The surface this nanobody covers on small ribosomal subunit protein bS6, from Katanobacteria, is made mostly of β-strands, with aromatic and aliphatic side chains lying among charged ones.

The target sequence is: MCYNHSDMTKQYELLVIGDQEVEESQFIDDVSAVLLDHAAEINKKSVWGLRTLAYPIKKKNQGRYILFEFESKSPKQIEEIVKGLRIIEAILRFSVVSVKSK

The starting nanobody is: QVQLQESGGGLVQAGGSLRLSCAASGSTSSIDAMGWYRQAPGKEREFVAGIIGGSFPEYADSVKGRFTISRDNDTVYLQMNSLKPEDTAVYYCAALSRGDFRRPGEADYWGQGTQVTVSS

Predicted structure:
């Protein structure tokens, strides 16, 4: 029984807040690699720059905000992406949310 | 060029609710954040609520728990509940491709504003 690939593909937004002391392009590359290693298709990267945090995280008052828009075919891939992101020490906080297809 | 058009303002009694809408048109593909600011007579324009992408809202402390921002494509909404007379202001929609919501000077585009009046 074949499954319908188009019915399984979902859109996601990932907001990543990175350590201000890590070089921006390296940080973006590290996060991108986690997504790509788990077969995500990155549609857009929006670099917001340094923003003041409402509360300090790991004694940091600012963080590098980057919004990734990506597609994934499977909730299992999302679980693996989350595990991979948790290993990156440069990430102060991240959030992944599924969004409506456009 | 991006145009923003607000709607939904009006007169409401304290404790009531209003829902504001803001539709973006034109070259909207570069807009990753939209938000709402307000300006009361004699005061500076202040941040109310913003949303990064479609999923990541932020709120001013004065409206947390009462206001909800949401976005559907190029339209952003502000649901305002438990309104107080101090919420009376002209509400402006703003769009940003980059920057910090809490700094009004960083918005790339502004709407014309919609009046919200909350009577006691």
């Amino acid at each position: 029984m074949c499954y319908n690939h188009s019915d399984m593909t979902k859109q996601y937004e990932l907001l990543v807040i990175g350590d201000q002391e890590v070089e921006e392009s390296q940080f973006i590359d590290d996060v991108s690699a986690v997504l790509l290693d788990h077969a995500a298709e990155i549609n857009k990267k929006s670099v917001w720059g340094l923003r003041t945090l409402a509360y300090p995280i790991k004694k940091k008052n600012q963080g590098r905000y980057i919004l990734f828009e990506f597609e994934s075919k499977s909730p299992k891939q999302i679980e693996e992406i989350v595990k991979g992101l948790r290993i990156i020490e440069a990430i102060l906080r991240f959030s992944v949310v599924s969004v409506k297809s456009k | 060029q991006v145009q923003l058009q607000e709607s939904g303002g009006g007169l409401v009694q304290a404790g009531g609710s209003l829902r504001l809408s803001c539709a973006a048109s034109g070259s909207t593909s570069s807009i990753d954040a939209m938000g709402w600011y307000r300006q009361a007579p004699g005061k500076e324009r202040e941040f109310v609520a913003g949303i990064i992408g479609g999923s990541f809202p932020e709120y001013a402390d004065s409206v947390k728990g009462r206001f909800t921002i949401s976005r559907d494509n190029d339209t952003v909404y502000l649901q305002m509940n438990s309104l107080k007379p101090e919420d009376t202001a002209v509400y402006y929609c703003a769009a940003l491709s980059r920057g910090d919501f809490r700094r009004p000077g960083e918005a790339d585009y502004w709407g014309q504003g919609t009046q919200v009046t909350v009577s006691s």

Residues are numbered sequentially along each chain, without an antibody numbering scheme. The target site includes nonpolar L15, W48, L67 and V97, and charged E13, K44 and R51. Each round tests a nanobody substitution against the reference, the best design so far. All structures and effects on binding described here come from computer prediction, and none from experiment.

## Round 1: I52P

In the nanobody's CDR2 loop, I52 rests against target W48 and Y65. What happens when it becomes proline?

The predicted effect is strongly negative, and no reliable binding pose emerges. Proline restricts the backbone and lacks isoleucine's reach, so it may both distort the loop and remove packing.

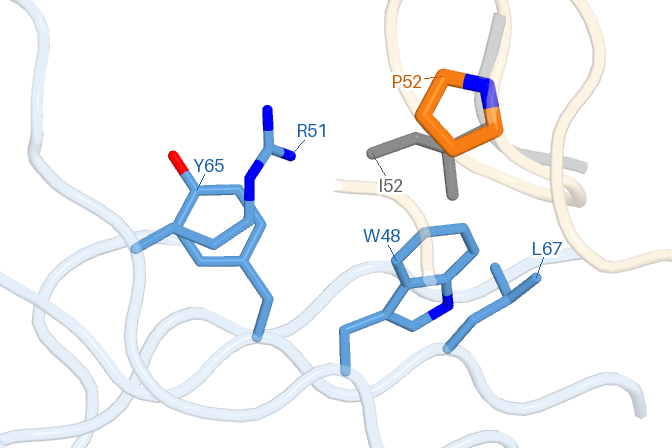
I52P is overlaid on the reference pose, with the old side chain gray, the new one orange, and target W48, R51, Y65 and L67 blue. These views use one predicted model apiece and draw its polar contacts as dashes; the text follows the consensus of the predictions, so the two can differ.

## Round 2: F56N

The ring of F56, also in CDR2, lies across target E13, L14, L15, L67, S95 and V97. Can asparagine take its place?

F56N is expected to reduce affinity greatly. The nanobody cannot be placed with confidence, probably because a small polar amide covers little of this largely nonpolar patch.

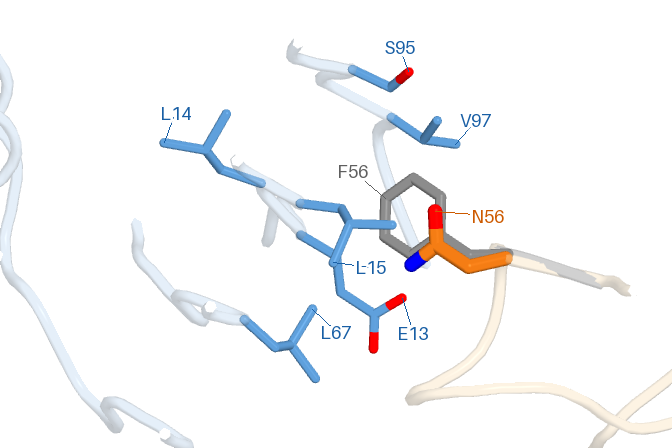
F56N is laid onto the reference pose beside target E13, L14, L15, L67, S95 and V97.

## Round 3: D32T

D32 in CDR1 forms a salt bridge with target K44, hydrogen-bonds to S46 and touches W48, while sitting near the like charge of E69. How does neutral threonine fare?

It is expected to enhance affinity, and D32T enters the reference. T32 gives up the salt bridge but keeps the hydrogen bond and fits against target S46, W48 and L67, while binder I52 gains contact with target L15. Closer packing and relief from repulsion plausibly outweigh the lost charge pair.

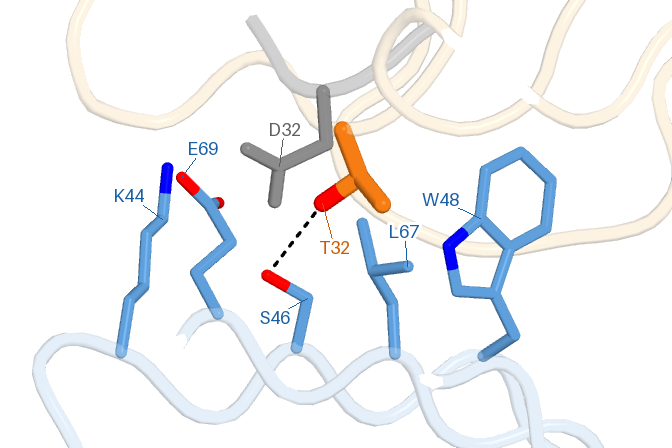
D32T appears with target K44, S46, W48, L67 and E69.

## Round 4: L96I

L96 in CDR3 leans on target W48. Does it matter if isoleucine moves the side chain's branch point?

Predicted affinity is essentially unchanged, so leucine stays. I96 meets the same tryptophan, suggesting that either nonpolar shape serves.

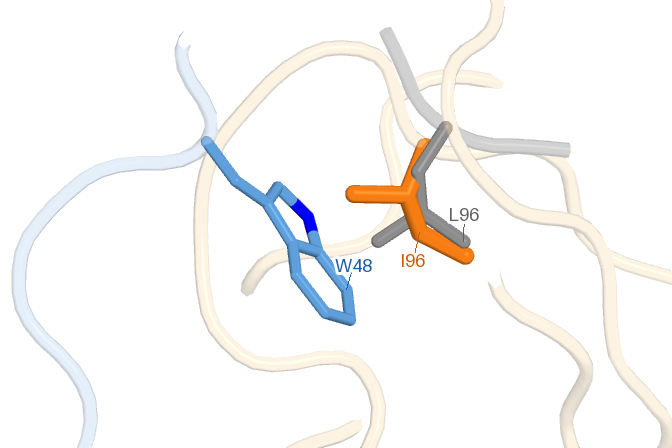
L96I is shown next to target W48.

## Round 5: F56D

Binder F56 spans the target patch around L15, L67 and V97 and also touches E13. What would aspartate do there?

A large loss of affinity is predicted, with no dependable pose. The likely cost is losing the ring's packing, perhaps compounded by a negative charge near target E13.

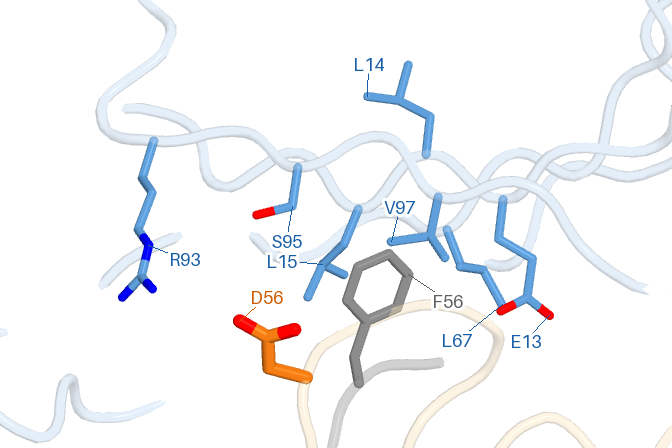
F56D is superimposed on the reference pose among target E13, L14, L15, L67, R93, S95 and V97.

## Round 6: G99Y

G99 in CDR3 hydrogen-bonds to target W48, backbone to backbone. What follows from giving it a tyrosine side chain?

The predicted effect is negative, and the pose becomes uncertain. Glycine's small size and flexibility may be what lets the backbones meet.

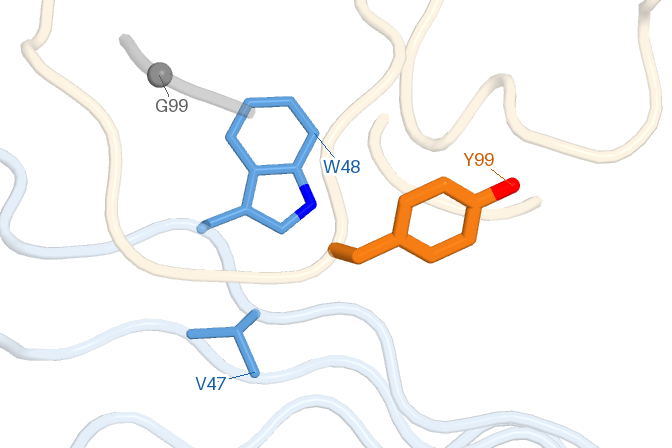
G99Y is placed on the reference pose near target V47 and W48.

## Round 7: S55I

S55 in CDR2 hydrogen-bonds to target E13 through both backbone and hydroxyl, and touches V97. How does isoleucine suit this mixed setting?

S55I is expected to reduce affinity sharply, and yields no trustworthy pose. Isoleucine has no hydroxyl to offer the glutamate, and its bulk may also crowd the loop.

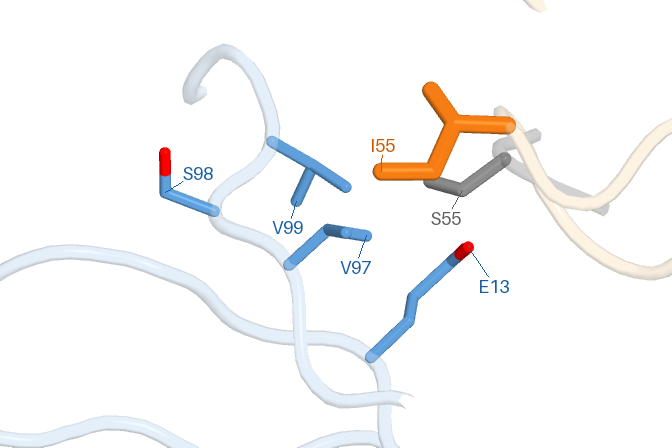
S55I is drawn with target E13, V97, S98 and V99.

## Round 8: G54I

Next door in the binder, G54 makes a backbone hydrogen bond to target E13. What does isoleucine do here?

The predicted effect is positive, and G54I joins D32T in the reference. I54 preserves the backbone bond and reaches target V99. The gain probably comes from adding nonpolar contact without sacrificing a polar one.

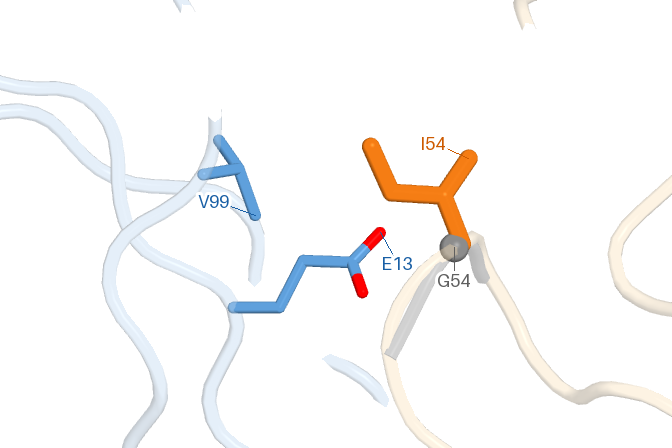
G54I is seen alongside target E13 and V99.

## Round 9: A33F

The methyl group of A33 in CDR1 sits against target W48. What if a phenylalanine ring faces the tryptophan?

This is expected to reduce affinity. F33 still contacts W48, and new hydrogen bonds link binder R98 to the backbone of target V47, and the backbone of binder G99 to target R51. However, R51 loses its salt bridge with binder E58, even as it escapes the like charge of binder R102. The ring seems to force a rearrangement that costs more than it returns.

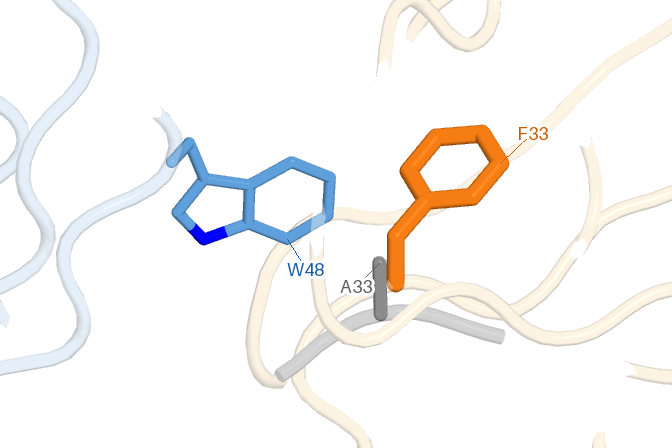
A33F is pictured with target W48.

## Round 10: F56Y

In the current reference, binder F56 covers target E13, L15, L67, S95 and V97. Does tyrosine's extra hydroxyl make a difference?

The predicted effect is neutral, and phenylalanine remains. Y56 keeps that packing and adds hydrogen bonds to the target backbone at E13, L15 and S95. These may only repay the cost of taking the hydroxyl out of water, leaving the aromatic ring as the feature that matters.

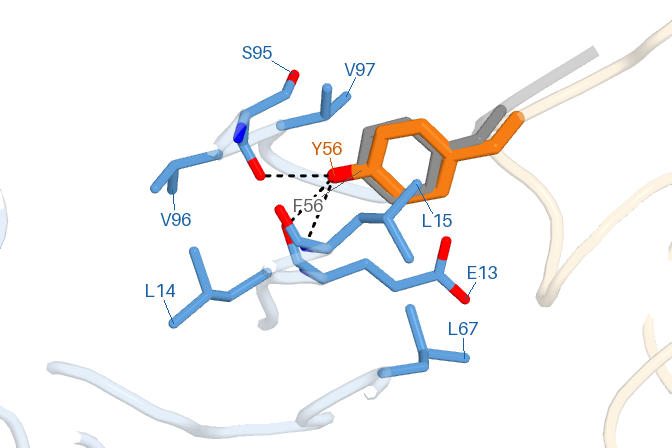
F56Y is displayed among target E13, L14, L15, L67, S95, V96 and V97.

## Round 11: I31L

I31 in CDR1 only grazes target K44. What comes of switching to leucine?

Affinity is expected to hold steady, and the reference keeps isoleucine. L31 is just as marginal a contact, so the target probably senses little of the change.

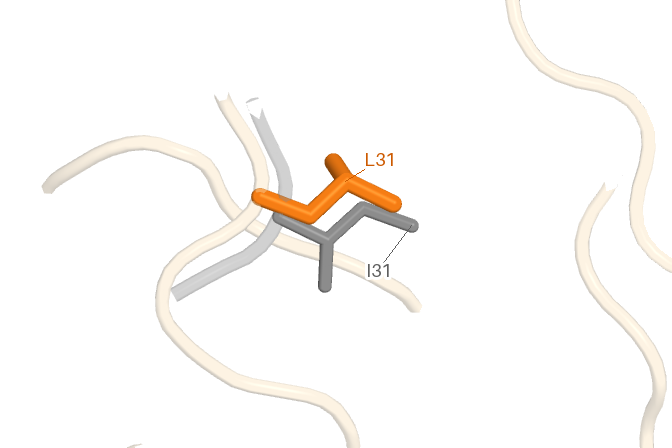
I31L is shown with no target residue near enough to draw.

## Round 12: G99F

Binder G99 pairs its backbone with that of target W48. How does phenylalanine, a ring with no hydroxyl, fare here?

G99F is expected to reduce affinity. The backbone bond disappears, F99 merely brushes target W48 and R51, and binder D100 loses its salt bridge to R51, although repulsion between R51 and binder R102 also goes. As with tyrosine, bulk appears to keep CDR3 from settling close.

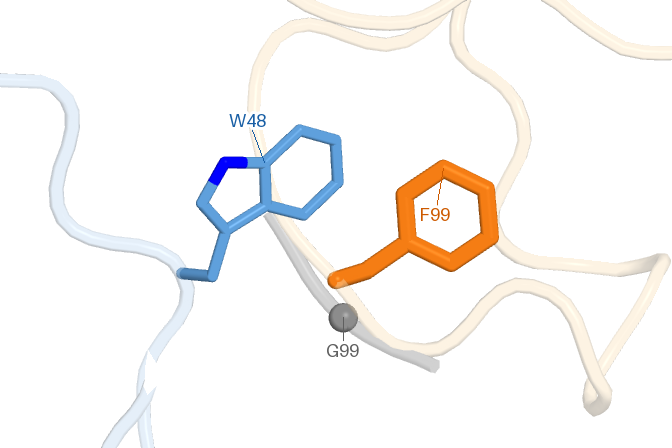
G99F appears beside target W48.

## Round 13: E58D

E58 in CDR2 forms a salt bridge with target R51. Can aspartate, with the same charge on a shorter arm, do the job?

The predicted effect is negative. D58 hardly reaches the arginine, which suggests that length matters along with charge.

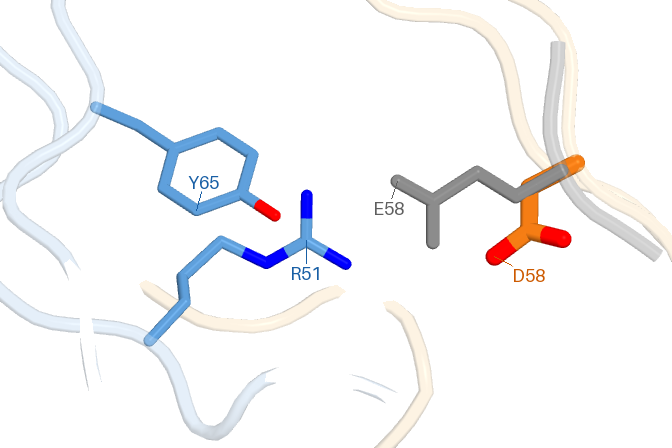
E58D is drawn near target R51 and Y65.

## Round 14: E58Y

Aromatic rings can also pair with arginine. What happens if tyrosine replaces binder E58, the salt-bridge partner of target R51?

Predicted affinity falls steeply. The pose shifts, Y58 settles against target W48, and binder D100 also loses its bridge to R51. Binder R102 is no longer near that arginine's like charge, but this apparently does little to offset the lost attractions.

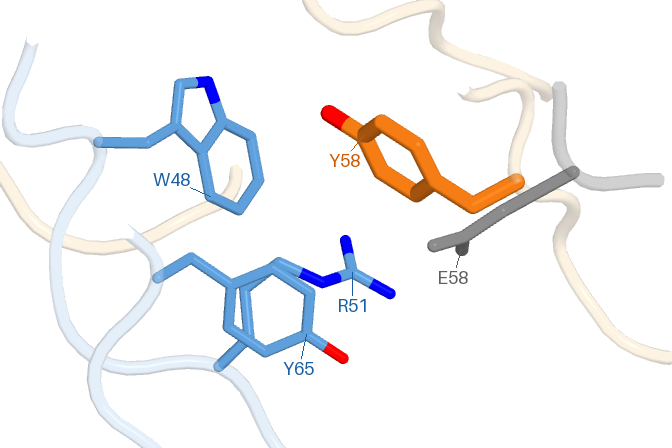
E58Y is shown with target W48, R51 and Y65.

## Round 15: A33G

Binder A33 touches target W48 with its methyl group. What is the effect of trimming it to glycine?

A33G is expected to enhance affinity, and the reference becomes D32T+A33G+G54I. G33 has only faint contact with W48, so direct contacts do not explain the gain. Extra room or flexibility might help neighbouring residues fit around the tryptophan.

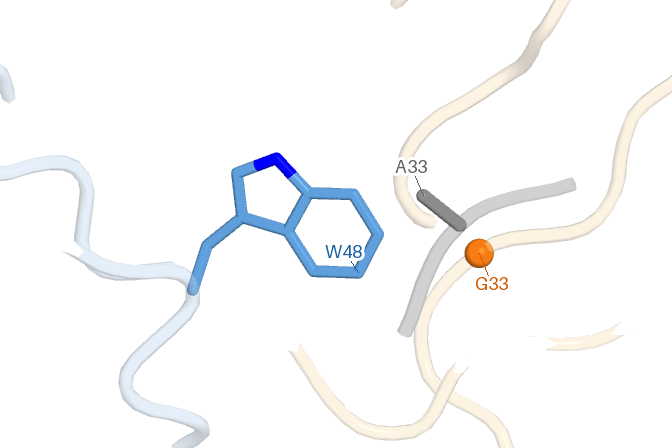
A33G is viewed next to target W48.

## Round 16: I54R

Binder I54 holds target E13 through its backbone and rests on V99. How does positively charged arginine compare?

No appreciable change in affinity is predicted, so isoleucine stays. R54 keeps the backbone bond, lies along target E13 and hydrogen-bonds to the backbone of target K100. These contacts seem an even trade for the one with V99.

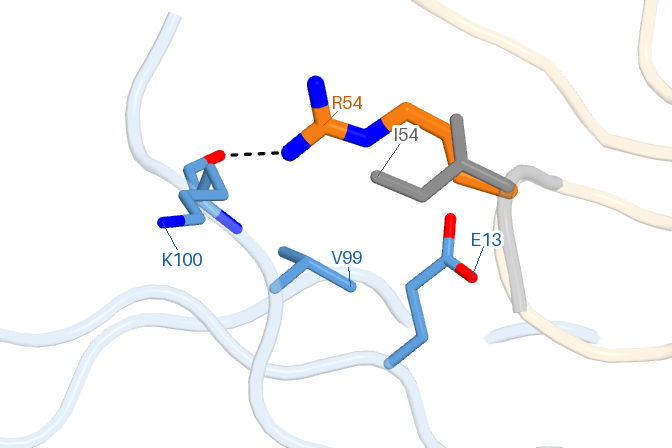
I54R is pictured among target E13, V99 and K100.

## Round 17: G99I

The backbone of binder G99 remains hydrogen-bonded to target W48. Would branched, aliphatic isoleucine behave differently from the rings?

Its predicted effect is strongly negative. I99 presses against W48 and binder I52 gains contact with target L67, but the backbone bonding is gone, as is the bridge from binder D100 to target R51. Added packing apparently cannot replace the close approach that glycine allows.

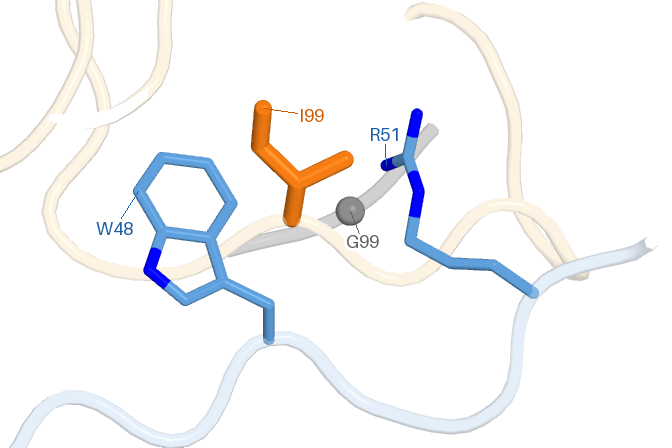
G99I is displayed with target W48 and R51.

## Round 18: I52P

Binder I52 still lies against target W48, though the loops around it now carry substitutions. How does proline fare in this setting?

Once again it is expected to reduce affinity severely, leaving no credible pose. The repeat suggests that proline's shape or backbone constraint is the problem in both backgrounds.

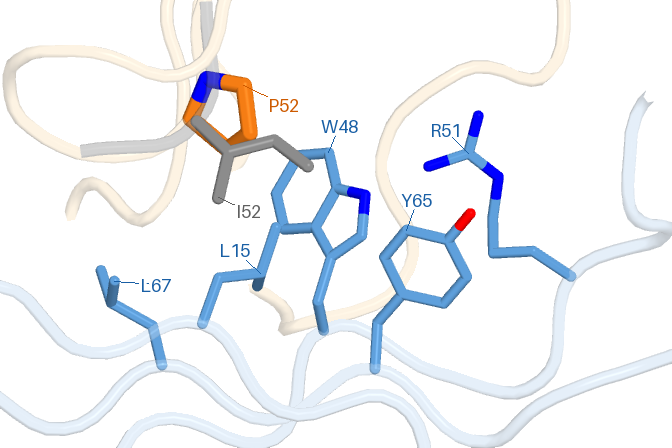
I52P is overlaid on the reference pose with target L15, W48, R51, Y65 and L67.

## What the target wants

The best design overall is D32T+A33G+G54I: QVQLQESGGGLVQAGGSLRLSCAASGSTSSITGMGWYRQAPGKEREFVAGIIGISFPEYADSVKGRFTISRDNDTVYLQMNSLKPEDTAVYYCAALSRGDFRRPGEADYWGQGTQVTVSS

Together these substitutions are expected to enhance affinity greatly over the start, although confidence in the modelled interface is moderate.

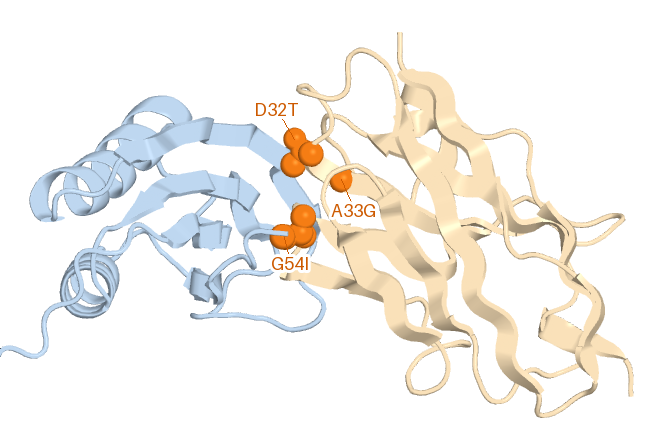
The final complex has the target in pale blue and the binder in pale orange, with side chains that differ from the start as orange spheres.

The predictions favor an aromatic ring at binder position 56, either phenylalanine or tyrosine, over target L15, L67 and V97. Beside it, binder S55 and the backbone of position 54 hold target E13, while isoleucine or arginine at 54 reaches further across the target.

Around target W48, they favor a close fit from the binder: neutral threonine at 32, isoleucine at 52, leucine or isoleucine at 96, and glycine at both 33 and 99, the latter allowing the backbones to pair. Target R51 is best served by the binder's acidic E58 and D100, with glutamate's full length at 58.

The binder changes to avoid, by these predictions, are proline at 52, isoleucine at 55, small polar or acidic residues at 56, bulk at 33 or 99, and replacements at 58 that give up the salt bridge to target R51.